# Mutating a helical minibinder against an ochrophyte fibrillin domain protein

The target was a plastid lipid-associated protein/fibrillin conserved domain-containing protein from Ochrophyta: MKYVLLLTAAGFQAAAGFQLAPTRLRAVHVLRAADYAEAIEQDRVVLRRAAETKNEESDAVVDALLGLEQSCKERSRAEGASAGAAIADKLTGAWRLVFTTGTISRQKRTGARVNYFPVKAVQTFDLAASKITNGIFFGDWAAVRFFGPMEFNEESRKLTFDFTRIEVFGGALGFDLGKGGAAEIGAATGLGSENNVKLAEQGKKPFFNWIDCDDVIATARGGGGGLALWTRTEQP

The starting binder had 79 residues: NEEEEDLEEAKRIIDLLVEIVLFIKKKSKEYSEEERRRIKEVLREAAKEMLSAIVSTFGIDLEAEIRRYVRRVLEIISE

The two are predicted to dock like this:
């Protein structure tokens, strides 16, 4: 029975008890903010090390990605759009894919995660121009690149995109892509989520739900449910 | 061993290019015979660039195996 506390808060010590409680609540709130900030930094340390060395155990990388996703959701609830603005401030640039779980459907089909990504894949984001590229490389030579518009929503931390052109063989051949063309290529090759084919059939764009981005690493969950880790790199 | 891993990485990327070429070739059935011939000529020159990039990335010891894979791409295009 807890109605006594409600009655006493309204009728007794309203000035003294309530004033002391707000002060304590502010202190507790500050401690909660420090809790997710510390958790975020702990997970970032693991993920930066994984990106640099590729020696972290795959399960530890996944655990750090899941922990970071949870802590960054808590940060967004507490800090609002400023969390997304912080990501937007750092997202422009070139990013090498280091690690991915793969989509949920691919994991079910194969019985396994992808884990450390076996080829040089570089994504570029240019938020000022609203452009994205996605490429696979031999060194600096672009075997294949996709090009298209993108948008990043700071409030939702959602990046949507639409590939409208592909270039192959270092750019020797280029083709404009029709609706759904990039999604079909991505699904067939494993470069993109199979969910993107369904989205294209519905007239919807593929997306990332961004988790975190600092000077060294970027992390997101794709529309197909897979987690990804990138490291910042030079534009090829 | 590291050489085997490098070869497997190169093969994965070449296989990816083959799948993309097959997708594009299906779309290119609307092209004239002359346009298809020009595309084959462009790709033959681009394949030399690709081989050079692979050798620069993974070393000369893999060249013979990679050249065999590149020839396979050219054969698929010519069909």
């Amino acid at each position: 029975m807890k109605y006594v506390l409600l009655l006493t808060a309204a009728g007794f010590q309203a000035a003294a008890g309530f004033q002391l409680a707000p002060t304590r609540l502010r202190a507790v709130h500050v401690l909660r903010a420090a809790d997710y900030a510390e958790a975020i930094e702990q997970d970032r340390v693991v993920l930066r090390r994984a990106a640099e060395t590729k020696n972290e155990e795959s399960d530890a990388v996944v655990d750090a990605l899941l922990g970071l996703e949870q802590s960054c959701k808590e940060r967004s609830r507490a800090e609002g759009a400023s969390a997304g603005a912080a990501i937007a401030d750092k997202l422009t640039g070139a990013w090498r894919l280091v690690f991915t779980t793969g989509t949920i459907s691919r994991q079910k089909r194969t019985g396994a995660r992808v884990n450390y990504f076996p080829v040089k894949a570089v994504q570029t984001f240019d938020l000022a121009a609203s452009k994205i590229t996605n490429g696979i490389f031999f060194g600096d030579w672009a075997a294949v690149r996709f090009f298209g518009p993108m948008e990043f929503n700071e409030e939702s931390r959602k990046l949507t995109f639409d590939f409208t052109r592909i270039e192959v063989f270092g750019g020797a051949l280029g083709f404009d892509l029709g609706k759904g063309g990039a999604a079909e290529i991505g699904a067939a090759t494993g470069l993109g989520s199979e969910n993107n084919v369904k989205l294209a059939e519905q007239g919807k764009k593929p997306f990332f739900n961004w988790i975190d981005c600092d000077d060294v690493i970027a992390t997101a969950r794709g529309g197909g449910g897979g987690l990804a880790l990138w490291t910042r790199t030079e534009q090829p | 061993n590291e050489e085997e891993e490098d070869l497997e990485e190169a093969k994965r990327i070449i296989d990816l290019l083959v799948e993309i070429v097959l997708f594009i070739k299906k779309k290119s059935k609307e092209y004239s015979e002359e346009e298809r011939r020009r595309i084959k000529e462009v790709l033959r020159e681009a394949a030399k660039e690709m081989l050079s990039a692979i050798v620069s990335t993974f070393g000369i010891d893999l060249e013979a195996e990679i050249r065999r894979y590149v020839r396979r791409v050219l054969e698929i295009i010519s069909e």

The site was largely hydrophobic. The target's strands supplied Ile136, Phe138, Trp141, Val144, Ala172, Leu173 and Phe175, its loops Val119, Phe169 and Leu191, and a helical stretch Ile185 and Thr189. The binder lay against these with its first two helices. All structures and outcomes here were computed, not measured.

## Glu9Tyr and Met50Phe

The predicted effect of Glu9Tyr with Met50Phe was weaker binding. In helix 1, Tyr9 kept the contact with target Val119, reached Phe138 and hydrogen-bonded to the backbone of Lys120 and Phe137. In helix 2, however, Phe50 lost target Phe169, and binder Thr57 lost its hydrogen bond to the Gly139 backbone. The variant could not separate the two mutations' effects.

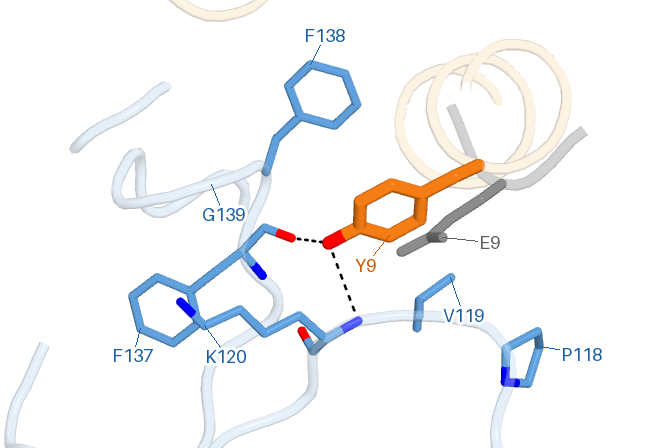
Glu9Tyr near target Val119, Lys120, Phe137 and Phe138, with the old side chain gray, the new one orange and target residues blue. These views use one predicted model apiece and draw its polar contacts as dashes; the text follows the consensus of the predictions, so the two can differ.

## Val42Ile

With Val42Ile in helix 2, the complex was predicted to form more readily. Both side chains touched target Ala172, so the extra methylene perhaps filled the space beside that small residue better. This variant became the parent sequence.

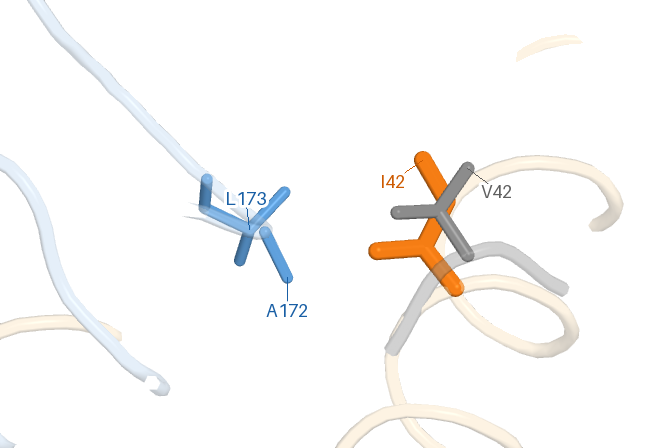
Val42Ile beside target Ala172 and Leu173.

## Ile13Gln and Thr57Glu

Once Ile13Gln and Thr57Glu were introduced, binding was expected to fall sharply. Ile13 had lain against target Val119, Ile136 and Phe138, and Thr57 had hydrogen-bonded to the Gly139 backbone. The variant could not be placed reliably on the target. A polar amide among hydrophobic side chains was a plausible cause, as was the new charge.

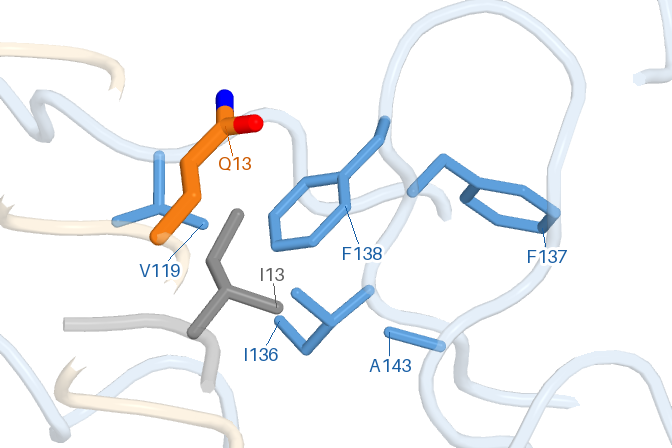
Ile13Gln among target Val119, Ile136 and Phe138.

## Ile54Met

Ile54Met was predicted to strengthen binding. This helix 2 position touched target Phe138 before and after, and the unbranched methionine may have fitted the ring better. Helix 1 contacts also rearranged, with binder Ile14 reaching Phe138 as Ile13 left it. Met54 was carried forward.

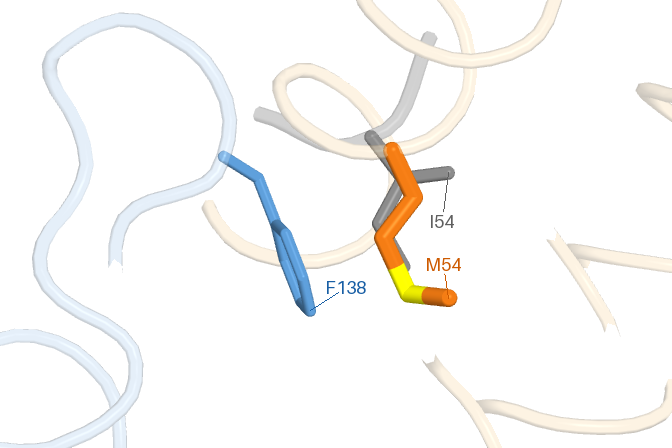
Ile54Met against target Phe138.

## Glu19Ile

With Glu19Ile, the modelled complex formed about as readily as before. Glu19, in helix 1, had no persistent partner in the parent, whereas isoleucine touched target Thr189. That contact was apparently too peripheral to matter, and Glu19 stayed.

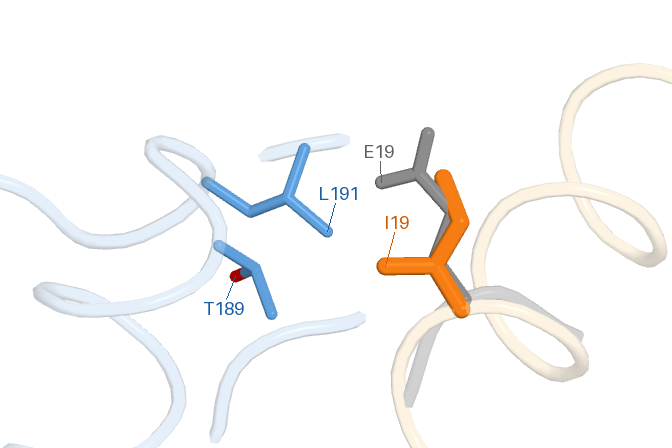
Glu19Ile near target Thr189 and Leu191.

## Glu9Met and Leu17Phe

Predicted binding dropped steeply with Glu9Met and Leu17Phe. Glu9 had touched target Tyr3, and Leu17, in helix 1, had sat against Ala143 and Val144. No dependable bound arrangement emerged. A ring may have been too bulky at position 17, though neither mutation was tested alone.

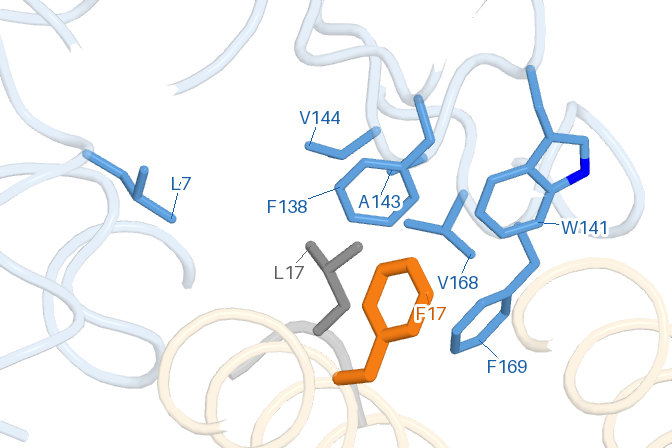
Leu17Phe near target Ala143, Val144 and Phe169.

## Ala10Phe

The computed effect of Ala10Phe was much weaker binding. Alanine had touched target Phe138 from helix 1, and phenylalanine reached Val119 as well. The contacts did not explain the loss, though the ring may have crowded a close approach.

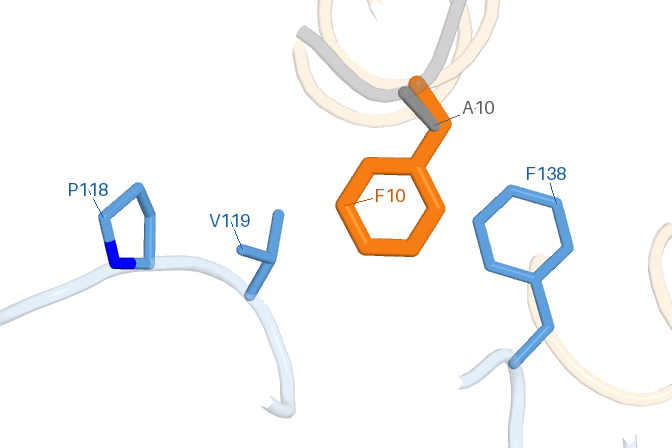
Ala10Phe beside target Val119 and Phe138.

## Glu8Gln and Ala53Leu

With Glu8Gln and Ala53Leu, the complex was expected to form more readily. Position 8 had no lasting target contact in either form. In helix 2, Ala53 had touched only target Trp141, while leucine also reached Phe138. The binder shifted, its Glu9 hydrogen-bonding to the Lys120 backbone and its Arg12 meeting Pro118. Better coverage of the rings was a plausible explanation, but was not isolated. Both mutations entered the parent sequence.

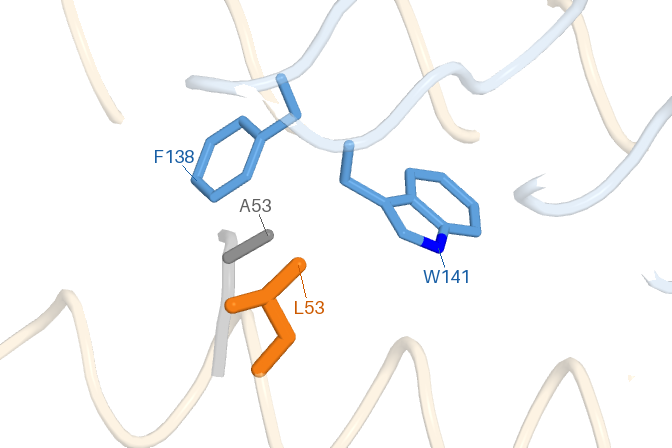
Ala53Leu beside target Phe138 and Trp141.

## Leu16Gly and Leu53Met

Binding was expected to decrease greatly after Leu16Gly and Leu53Met. Leu16, in helix 1, had contacted target Leu7, Ile136 and Leu191, whereas glycine only grazed Leu191. Met53 kept Trp141 but lost Phe138, and the binder moved. Glycine removes packing and tends to destabilize helices, although Met53 may have shared the blame.

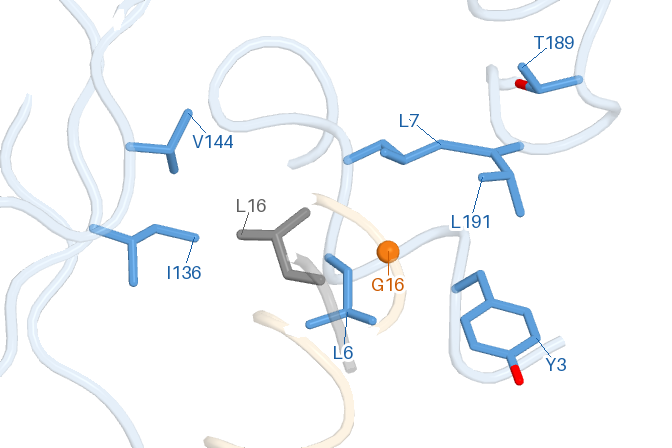
Leu16Gly near target Leu7, Ile136 and Leu191.

## Met50Phe

Met50Phe alone was predicted to weaken binding severely. In this parent Met50 touched target Trp141, and phenylalanine added Phe138, but binder Ala10, Leu16 and Phe23 each lost a contact. As the earlier pairing with Glu9Tyr had hinted, a rigid ring seemed to fit poorly among the target's aromatics.

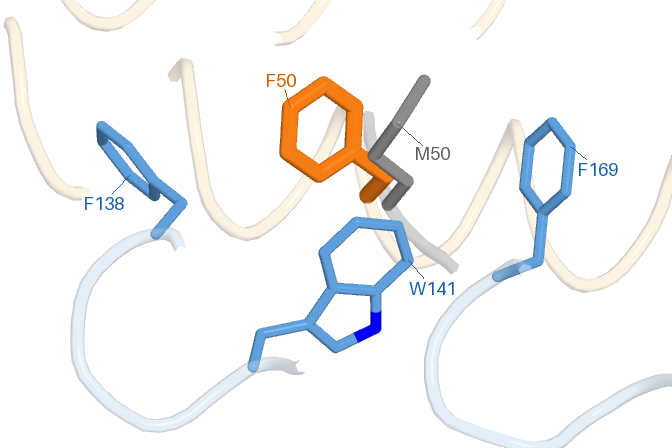
Met50Phe among target Phe138, Trp141 and Phe169.

## Ile20Asn

With Ile20Asn, the complex was predicted to form far less readily. Ile20 had rested on target Val144 and Val168 from helix 1, and the variant had no well-defined position on the target. Those valines offered an amide no side-chain hydrogen bonds, so burying it was probably costly.

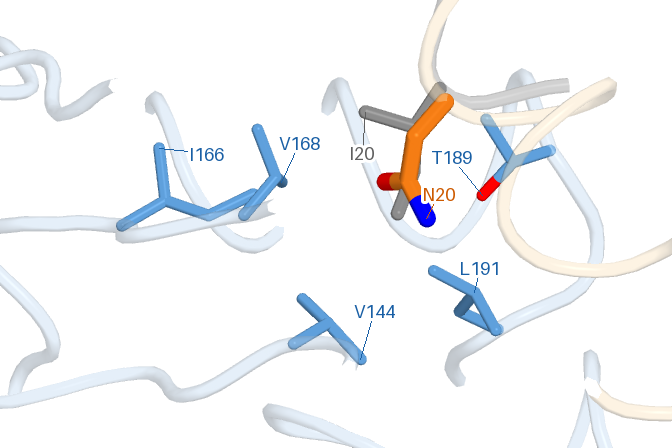
Ile20Asn near target Val144 and Val168.

## Phe23Trp and Leu53Lys

Once Phe23Trp and Leu53Lys were made, binding was expected to increase. In helix 1, Phe23 had contacted target Glu184, Ile185 and Ala188. Tryptophan kept Ile185 and reached Phe175 and Leu177, a more hydrophobic set suited to its broad indole. Lys53 retained Phe138 and Trp141, presumably through its aliphatic stem. The gain belonged to the pair, and both were carried forward.

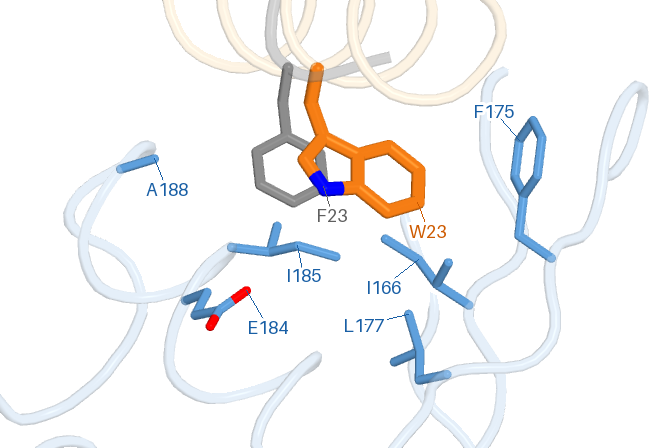
Phe23Trp near target Phe175, Leu177, Glu184 and Ile185.

## Leu16Met

The predicted effect of Leu16Met was neither stronger nor weaker binding. Methionine kept target Ile136, Thr189 and Leu191 and added Val144, while binder Lys26 formed a salt bridge with Glu184. These additions brought no clear benefit, so Leu16 stayed.

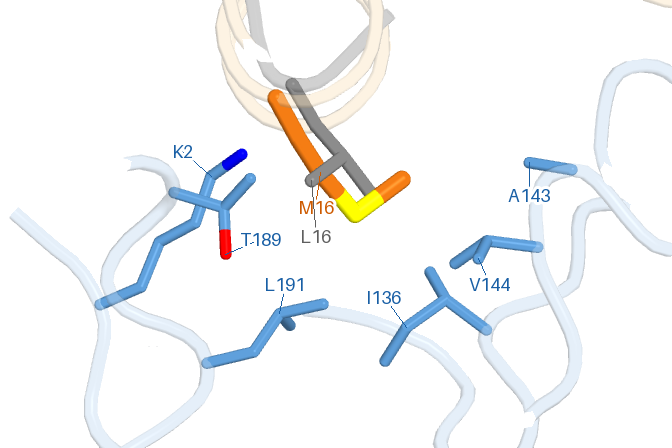
Leu16Met among target Ile136, Val144, Thr189 and Leu191.

## Trp23Phe and Met54Ile

With the reversions Trp23Phe and Met54Ile, the modelled complex formed much less readily. Phe23 lost target Phe175 and Leu177, touching Glu184 and Ile185. Ile54 still met Phe138, but binder Lys53 no longer did. The result agreed with the earlier gain from Met54 and was consistent with a role for Trp23, without proving it.

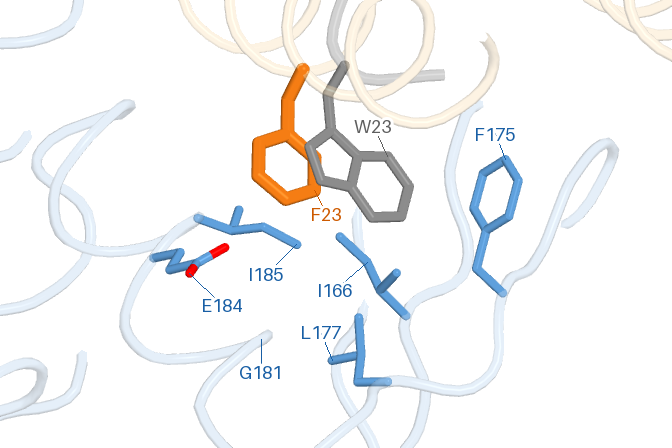
Trp23Phe near target Phe175, Leu177, Glu184 and Ile185.

## Leu16Val

After Leu16Val, binding was expected to stay level with the parent sequence. Valine kept target Thr189 and Leu191 and exchanged Ile136 for Leu6, and the Lys26 salt bridge to target Glu184 reappeared. The position seemed to tolerate aliphatic side chains of different sizes. The parent was unchanged.

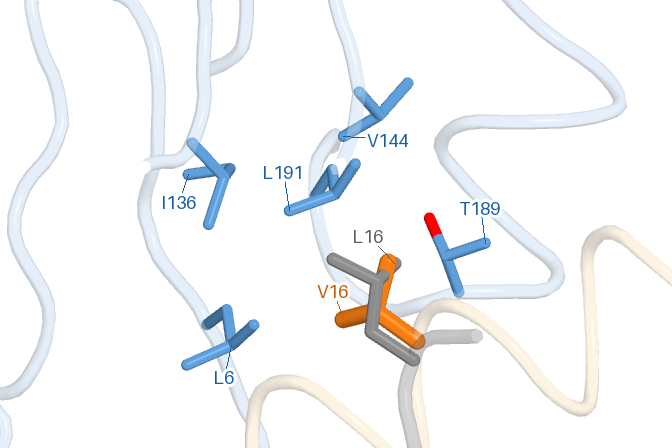
Leu16Val near target Leu6, Ile136, Thr189 and Leu191.

## Met50Ser and Met54Thr

Met50Ser with Met54Thr was predicted to make binding far weaker. Met50 had spanned target Phe138, Trp141 and Phe169, whereas serine only brushed the latter two. Thr54 still touched Phe138, but binder Lys53 and Thr57 lost it. Together, the short polar side chains probably left the aromatic patch poorly covered.

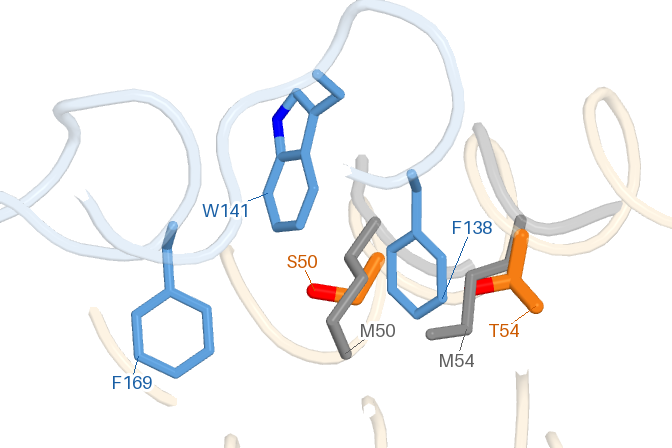
Met50Ser and Met54Thr facing target Phe138, Trp141 and Phe169.

## Leu16Val and Glu19Gln

With Leu16Val and Glu19Gln, the complex was expected to form about as readily as the parent's. Val16 kept target Thr189 and Leu191 and traded Ile136 for Leu7, while Gln19 added Ala188 to its Thr189 contact. Both positions again appeared permissive, and neither mutation was kept.

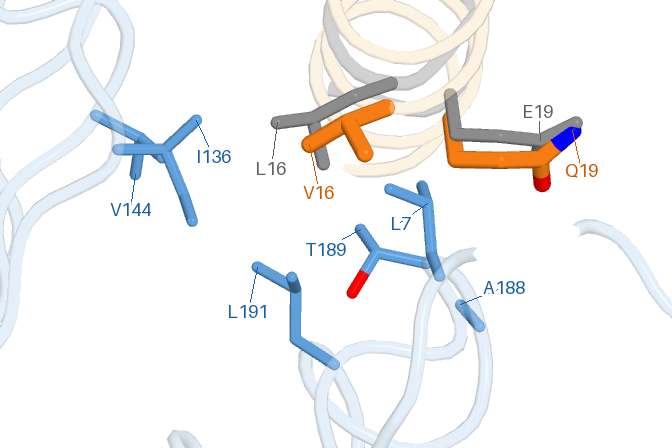
Leu16Val and Glu19Gln near target Ala188, Thr189 and Leu191.

## Glu8Gln, Phe23Trp, Val42Ile, Ala53Lys and Ile54Met

The best design carried these five mutations. It was predicted to bind far better than the starting binder, with a confidently modelled interface.

Its sequence was: NEEEEDLQEAKRIIDLLVEIVLWIKKKSKEYSEEERRRIKEILREAAKEMLSKMVSTFGIDLEAEIRRYVRRVLEIISE

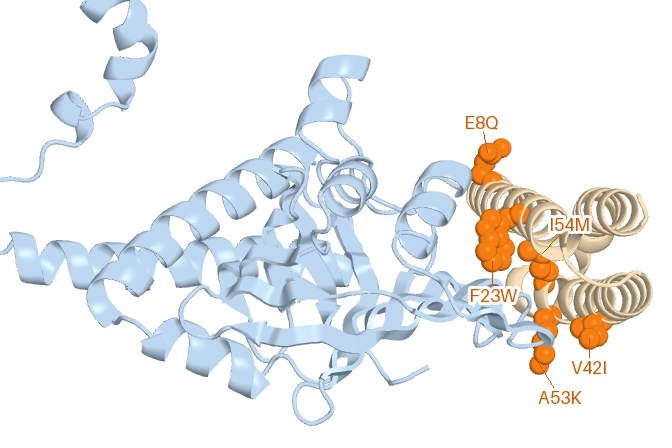
The whole final complex, with the target pale blue, the binder pale orange and side chains that differ from the start as orange spheres.

## What this target wants

The predictions favored flexible, largely nonpolar side chains over the target's Phe138, Trp141 and Phe169: methionine at binder positions 50 and 54, with leucine or lysine reaching the rings from 53. Elsewhere they favored isoleucine at 42 beside target Ala172, isoleucine at 20 on Val144 and Val168, and a small residue at 10. Trp23 against target Phe175, Leu177 and Ile185, and the retention of binder Ile13 and Leu17, were supported only by paired mutations. Position 16 accepted leucine, methionine or valine, and 19 made little difference.

The predictions disfavored phenylalanine at 10 and 50 and asparagine at 20. Less certainly, they argued against glycine at 16, a ring at 17, polar residues at 13, 50 and 54, and glutamate at 57. Extra contacts or hydrogen bonds were not enough to improve predicted binding, which seemed to depend more on how well each side chain fitted the hydrophobic surface.